Editing a minibinder against a SKI/SNO/DAC domain

The target was a bilaterian SKI/SNO/DAC domain-containing protein: MASPAALMPSAPLVQPPPIQTSNSPPPNTPQNNEVKMVEVRGAKLASFTVKDNELICLPQAFDLFLKHLVGGLHTVYTKLKRLQITPVVCNVEQVRILRGLGAIQPGVNRCKLISRRDFETLYNDCTNAR

The starting design was an 80-residue minibinder: PLPLTEEQLVDQVQRLDKYLPRFIRALGERGLSEREIERRFDAYIDRVIPVPHQARRAKRFLRDDFRRAYRKYERRRRAQ

In silico complex, binder last:
């Protein structure tokens, strides 16, 4: 019996582009995967510390603070590009941890992180760009 | 074989997740049970991610995604 895998385009390893346009996910280490809850604008958000940078869960921050200011995440990513802010992609374990905390929805398999400083820049842009 | 980078592993997990509905439908229409389909999907993960600890991480991550996709398939089949 032919395997269902034979009906799928091969799932080969996807090489990153030669020129990185976004930050690579952090290495899978216990230090990078330690989640902390931090207070941002009166709410608790999930964060990871990567190379001494506190990085908060961008989808969580969007849901709490930005979605009523902008039309959707597409607008957020357009603003981040214009502001020259490059969010950090979560590694597989970080996504799994965020799902377990309810910080992102169960079907989400890719998530980005942003520093507190860059989030404040984004937030101010969202409030001023009316 | 060389281990995947973390970026490659994230991308591979996404591709595997997108494949799940077709995988489940193909085997479910042949009469396989949820358990058998899951075992075959795990075996497929082992083939496309040859480094064992990375394959285990992918299986752990995709376990809930598999169950959600299977329940969606099951609901559609019963509604016919």
């Amino acid at each position: 019996m032919a395997s269902p895998a034979a009906l799928m385009p091969s799932a080969p390893l996807v090489q990153p582009p030669p020129i990185q346009t976004s930050n690579s996910p952090p290495p899978n280490t216990p230090q990078n995967n330690e989640v902390k809850m931090v207070e941002v604008r009166g709410a608790k958000l999930a964060s990871f510390t990567v190379k001494d940078n506190e990085l908060i869960c961008l989808p969580q921050a969007f849901d709490l603070f930005l979605k009523h200011l902008v039309g959707g995440l597409h607008t957020v990513y357009t603003k981040l590009k214009r502001l020259q802010i490059t969010p950090v992609v979560c590694n597989v374990e970080q996504v799994r941890i965020l799902r377990g905390l309810g910080a992102i929805q169960p079907g989400v398999n890719r998530c980005k992180l942003i520093s507190r400083r860059d989030f404040e820049t984004l937030y101010n842009d969202c409030t001023n760009a009316r | 074989p060389l281990p995947l980078t973390e970026e490659q592993l994230v991308d591979q997990v996404q591709r595997l997740d997108k494949y799940l509905p077709r995988f489940i439908r193909a085997l479910g229409e042949r009469g396989l049970s949820e358990r058998e389909i899951e075992r075959r999907f795990d075996a497929y993960i082992d083939r496309v991610i040859p480094v064992p600890h990375q394959a285990r991480r992918a299986k752990r991550f995709l376990r809930d995604d598999f169950r959600r996709a299977y329940r969606k398939y099951e609901r559609r089949r019963r509604a016919q």

The site centered on a target helix bearing Val92, Glu93, Val95, Arg96 and Arg99, and a loop bearing Pro106, Asn109 and Arg110. The target's proline-rich N-terminal stretch added further contacts. The binder met this surface mainly with its first and third helices.

All structures and outcomes here came from computation rather than experiment. Each mutant was made from, and compared with, the working design, meaning the best one up to that point.

The first mutant changed the binder's arginine 47 to glutamate in helix 2, where it had grazed the target's Ala5. This made the binder inferior to the working design in predicted binding. No reliable pose emerged, and so faint a contact does not explain the loss.

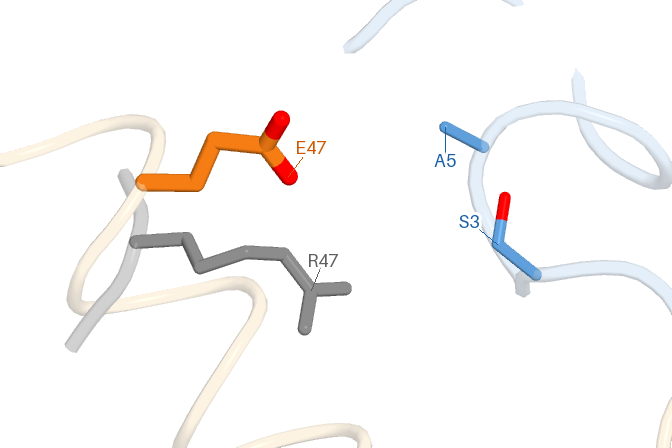
Arginine 47 to glutamate near the target's Ser3 and Ala5, with the old side chain gray, the new one orange and target residues blue. Here and below, any dashes link polar atoms that lie close in one sampled model; some don't hold up in repeat predictions, and the text doesn't count them.

Next came glutamine 8 to glutamate in helix 1 and phenylalanine 61 to glutamate in helix 3. Gln8 had brushed the target's Val14, Gln15 and Pro16, while Phe61 lay against its Val92, Val95, Arg96, Arg99 and Asn109. The prediction read as a loss in affinity, with the pose uncertain. Putting a charge against valines was plausibly costly, though neither edit was tested alone.

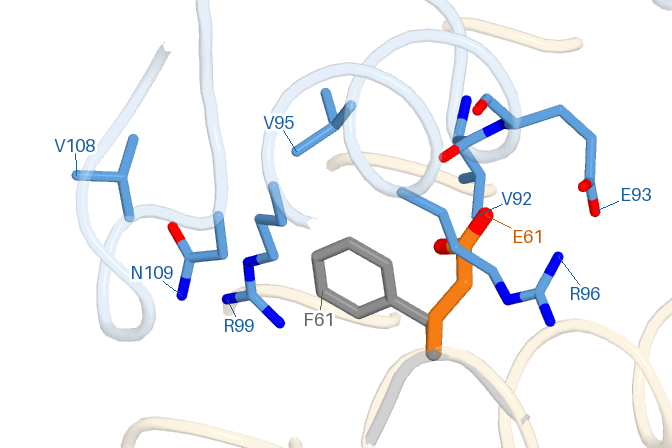
Phenylalanine 61 to glutamate among the target's Val92, Val95, Arg96 and Arg99.

Aspartate 11 to glutamine was paired with tyrosine 19 to glutamine in helix 1. Asp11 had formed a salt bridge with the target's Arg110, and Tyr19 had no consistent partner. Modelled binding went sharply down. The new contacts were unclear, but neutralizing the bridge may have contributed.

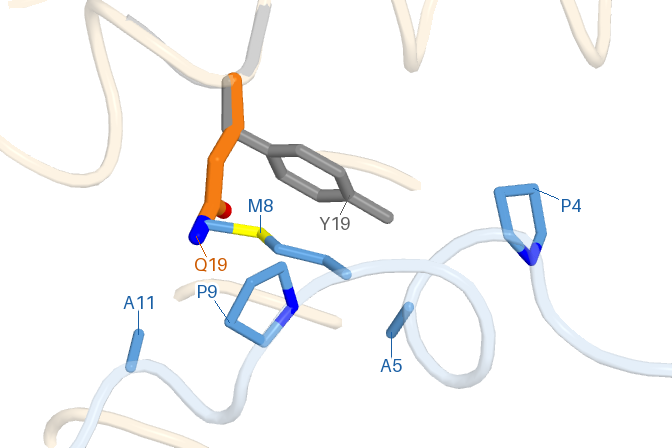
Tyrosine 19 to glutamine near the target's Pro4, Ala5 and Met8.

Arginine 57 to tyrosine replaced a helix 3 residue that touched the target's Asn28 and formed a salt bridge with its Glu93. The result was a large predicted affinity loss, without a dependable pose. Tyrosine presumably could not stand in for the positive charge.

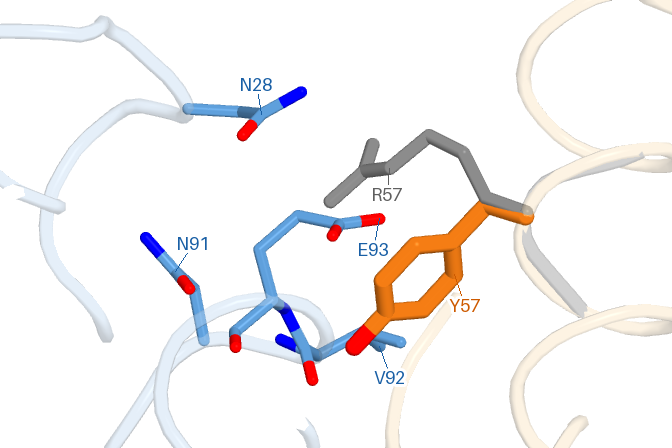
Arginine 57 to tyrosine beside the target's Asn28 and Glu93.

Glutamate 6 to alanine came with aspartate 65 to serine. Glu6, in helix 1, had rested on the target's Pro25, and Asp65, in helix 3, had paired with the target's Arg99. For computed binding, the combination was strongly detrimental. The placement was uncertain, and losing either acidic side chain could have been responsible.

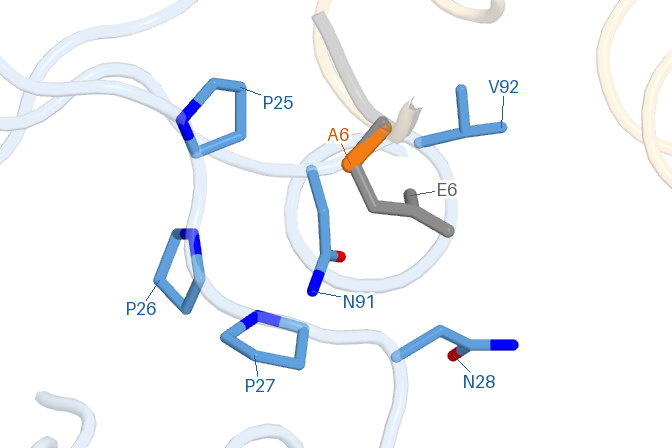
Glutamate 6 to alanine near the target's Pro25 and Asn28.

Glutamate 7 to aspartate shortened another helix 1 residue lying on the target's Pro25. This mutant was predicted to bind less strongly, and its contacts were unresolved. Since the charge was kept, reach may have mattered, or aspartate's lower preference for helices.

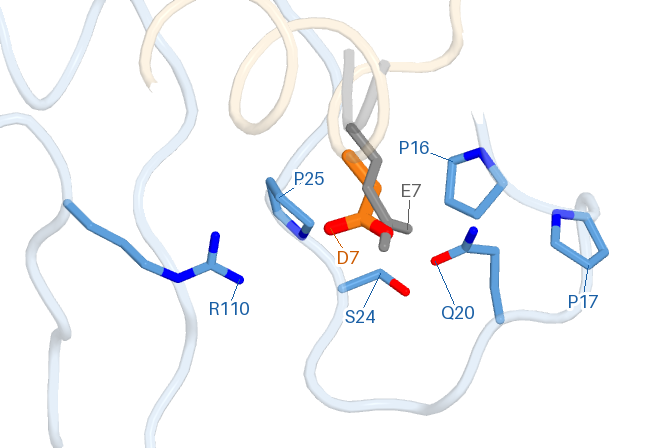
Glutamate 7 to aspartate near the target's Ser24 and Pro25.

Glutamate 7 to isoleucine offered the same target proline a branched hydrocarbon. Expected binding fell below that of the working design. No clear pose formed, but hydrophobicity apparently did not make up for a flexible, charged side chain.

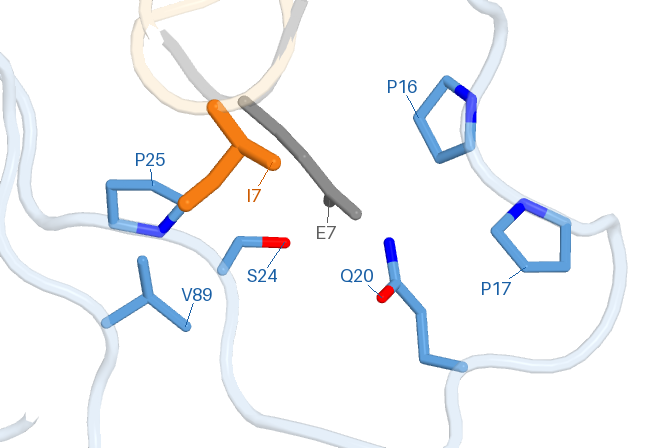
Glutamate 7 to isoleucine near the target's Pro25 and Val89.

Glutamate 7 to tyrosine put an aromatic ring at that contact. The calculations pointed to a large loss in affinity and left the pose in doubt. Rings often stack well on proline, yet this position seemed to prefer glutamate's combination of length and charge.

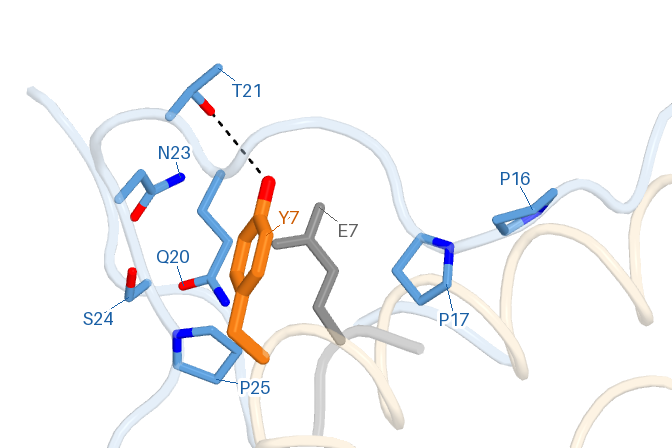
Glutamate 7 to tyrosine near the target's Gln20, Ser24 and Pro25.

Glutamine 8 to methionine and aspartate 65 to histidine altered both the light touch on target residues 14 to 16 and the salt bridge to the target's Arg99. Predicted binding dropped steeply, with no trustworthy pose. Both mutants lacking Asp65 fared badly, suggesting that the bridge mattered, although each carried a second edit.

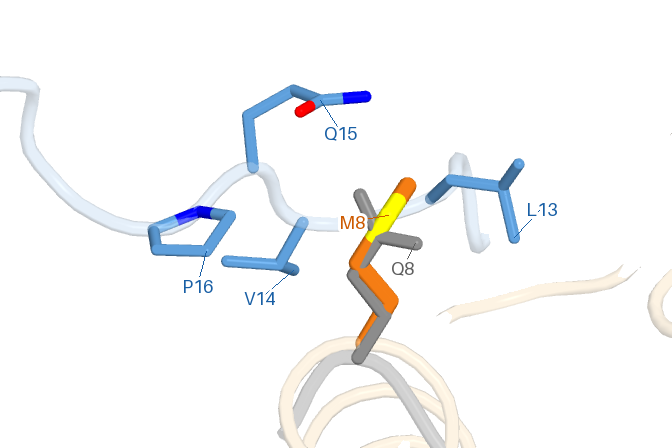
Glutamine 8 to methionine beside the target's Val14, Gln15 and Pro16.

Leucine 4 to glycine, in the binder's opening loop, came with tyrosine 19 to lysine. Neither old residue had a lasting target contact. The mutant showed a large loss in computed affinity and could not be placed reliably. The contacts offer no explanation.

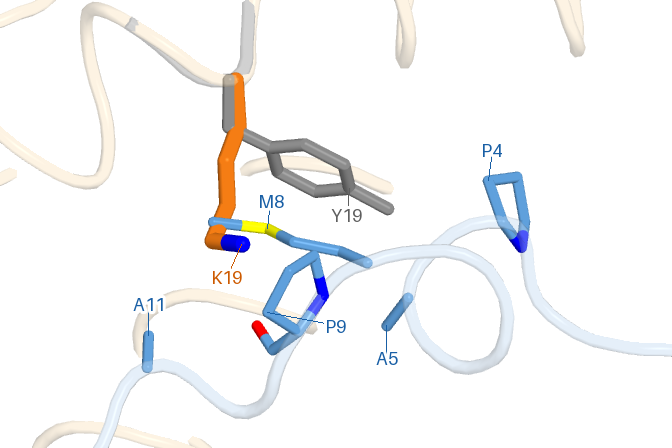
Tyrosine 19 to lysine near the target's Pro4, Met8 and Pro9.

Glutamine 14 to phenylalanine changed a helix 1 residue that leaned on the target's Arg110. The edit was detrimental to predicted binding. The ring's contacts were uncertain, but it may have been a poor match for this polar loop.

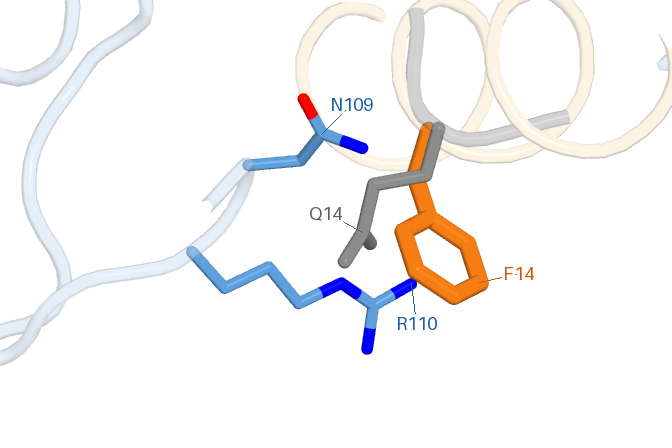
Glutamine 14 to phenylalanine beside the target's Asn109 and Arg110.

Aspartate 11 to isoleucine made the salt-bridge partner of the target's Arg110 nonpolar. The mutant was expected to bind far less strongly. Although its pose was unsettled, this single edit strengthened the case for an acid at binder position 11.

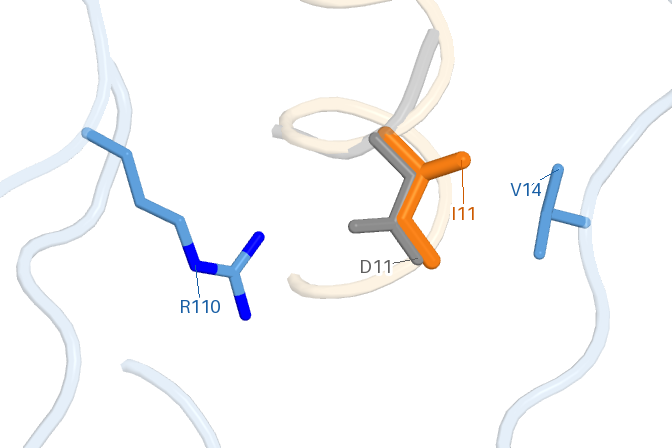
Aspartate 11 to isoleucine near the target's Val14 and Arg110.

Aspartate 11 to proline replaced the same bridging residue. In modelled binding, it left the binder far behind the working design, again without a firm pose. Besides removing the charge, proline may have distorted helix 1, since it cannot donate a backbone hydrogen bond.

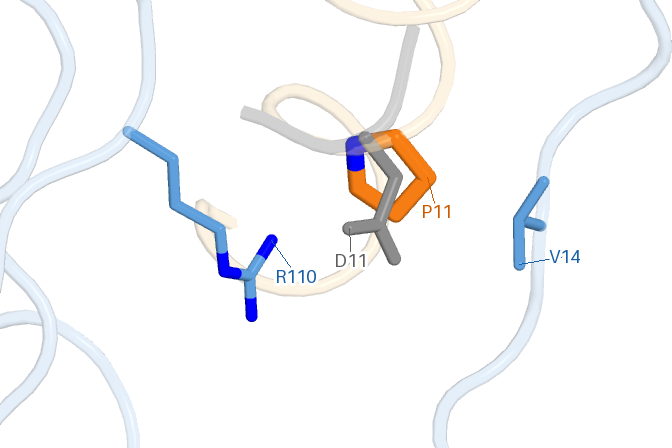
Aspartate 11 to proline near the target's Val14 and Arg110.

Glutamine 14 to methionine swapped the amide resting on the target's Arg110 for a flexible, nonpolar chain. The prediction was a heavy loss in affinity, with contacts undetermined. As with phenylalanine, giving up a polar group was a likely cause.

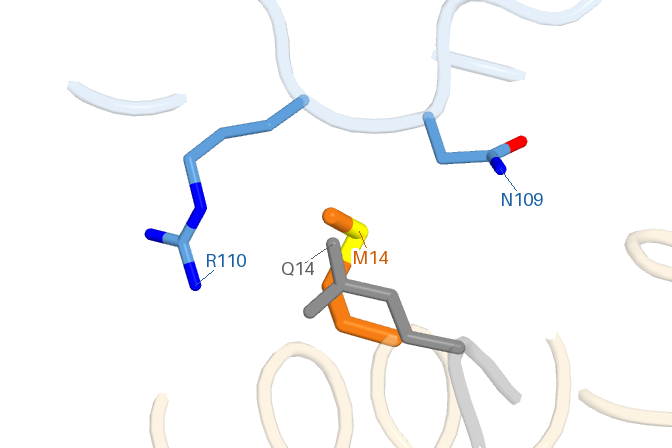
Glutamine 14 to methionine beside the target's Asn109 and Arg110.

Tyrosine 44 to aspartate replaced a helix 2 ring that sat against the target's Met8. Computed binding went down. No convincing pose appeared, but a small, charged residue would probably cover methionine poorly.

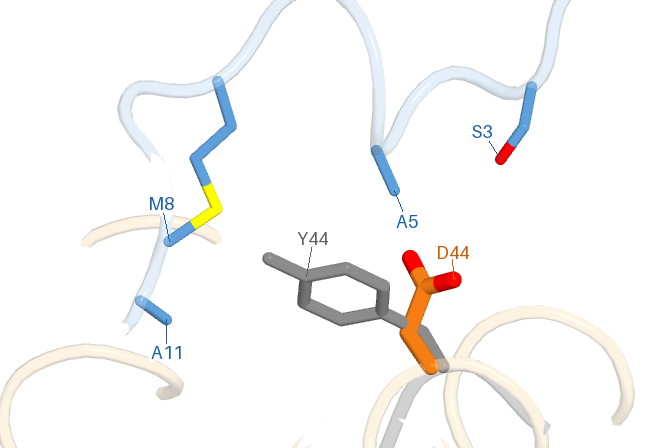
Tyrosine 44 to aspartate near the target's Ala5 and Met8.

Glutamate 6 to asparagine made a residue touching the target's Pro25 shorter and neutral. It gave a large predicted affinity loss and an ambiguous pose. Glu6 thus appeared to matter in its own right, perhaps through its reach or by stabilizing the start of the helix.

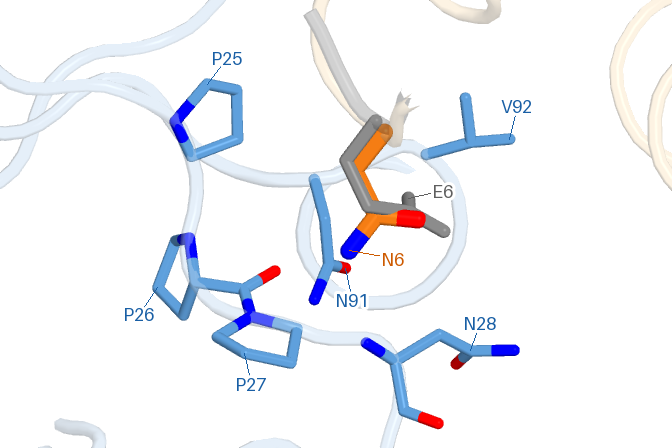
Glutamate 6 to asparagine near the target's Pro25 and Asn28.

Glutamine 14 to aspartate put a short acid where the amide had met the target's Arg110. For predicted binding, this was strongly beneficial, and the mutant became the working design. Asp14 formed a salt bridge with the target's Arg110 and a hydrogen bond with its Asn109, nestling against both. The charge probably supplied what glutamine, phenylalanine and methionine could not, giving that arginine an acidic partner alongside the binder's Asp11.

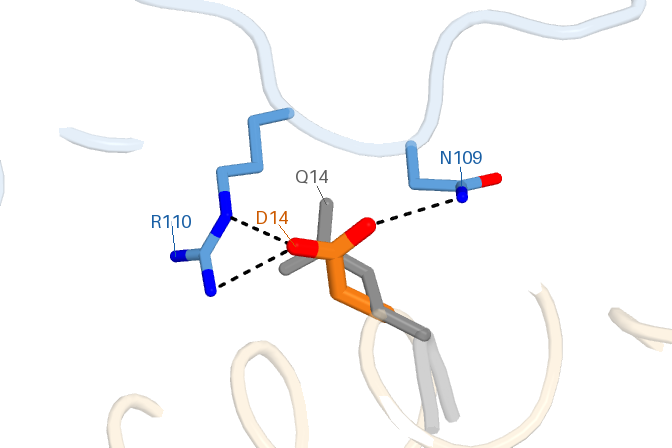
Glutamine 14 to aspartate beside the target's Asn109 and Arg110.

With Asp14 in place, aspartate 17 to glutamine was combined with alanine 26 to valine, both in helix 1. Asp17 had touched and hydrogen-bonded to the target's Asn109, while Ala26 had no regular contact. The mutant was predicted to bind more strongly, and both edits were kept. Gln17 preserved the contacts with Asn109, and Val26 just reached the target's Leu7. Less charge crowding near the binder's Asp14 or a little extra hydrophobic contact might have helped, but the edits were not separated.

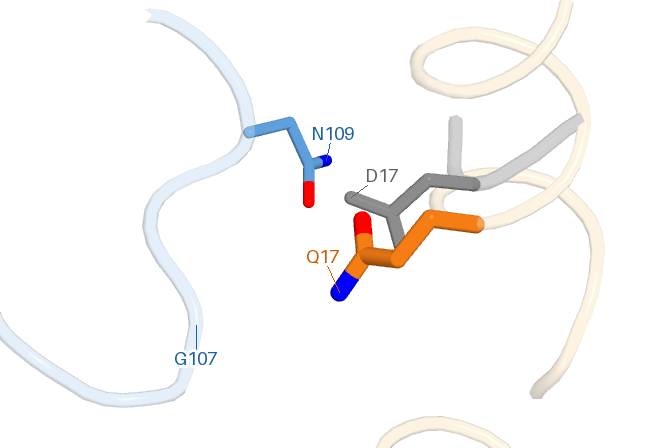
Aspartate 17 to glutamine near the target's Gly107 and Asn109.

The best design overall carried Asp14, Gln17 and Val26: PLPLTEEQLVDQVDRLQKYLPRFIRVLGERGLSEREIERRFDAYIDRVIPVPHQARRAKRFLRDDFRRAYRKYERRRRAQ

Its predicted binding was far better than the starting design's, and its interface was modelled with confidence. It also engaged more of the target's N-terminal stretch. The binder's Arg15 and Leu16 met the target's Leu13, its Tyr19 met the target's Leu7 and Met8, and its Phe23 and Arg40 met the target's Pro4.

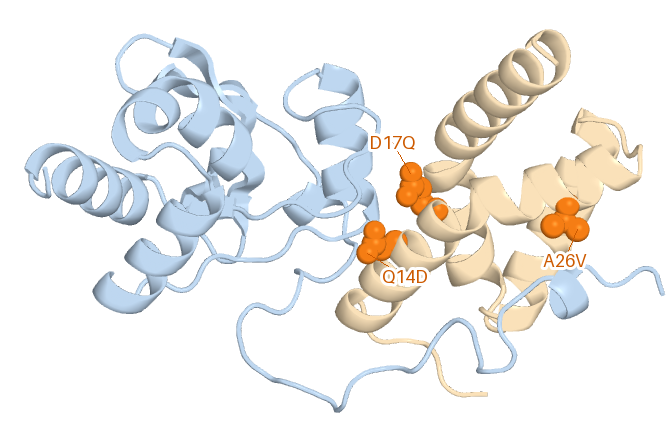
The final complex, with the target pale blue, the binder pale orange and side chains that differ from the start as orange spheres.

For this target, the predictions favor acids at binder positions 11 and 14 facing the target's Arg110, with a hydrogen-bonding side chain at 17 for its Asn109. On helix 3, they favor Arg57 opposite the target's Glu93. They also support Asp65 opposite the target's Arg99 and an aromatic Phe61 against its helix, though that evidence came only from paired edits. Glutamates at binder positions 6 and 7 suit the target's Pro25, and Tyr44 suits its Met8. The predictions argue against removing the salt bridges, trading the interface rings for acids, shortening those glutamates, or placing nonpolar side chains opposite the target's Arg110.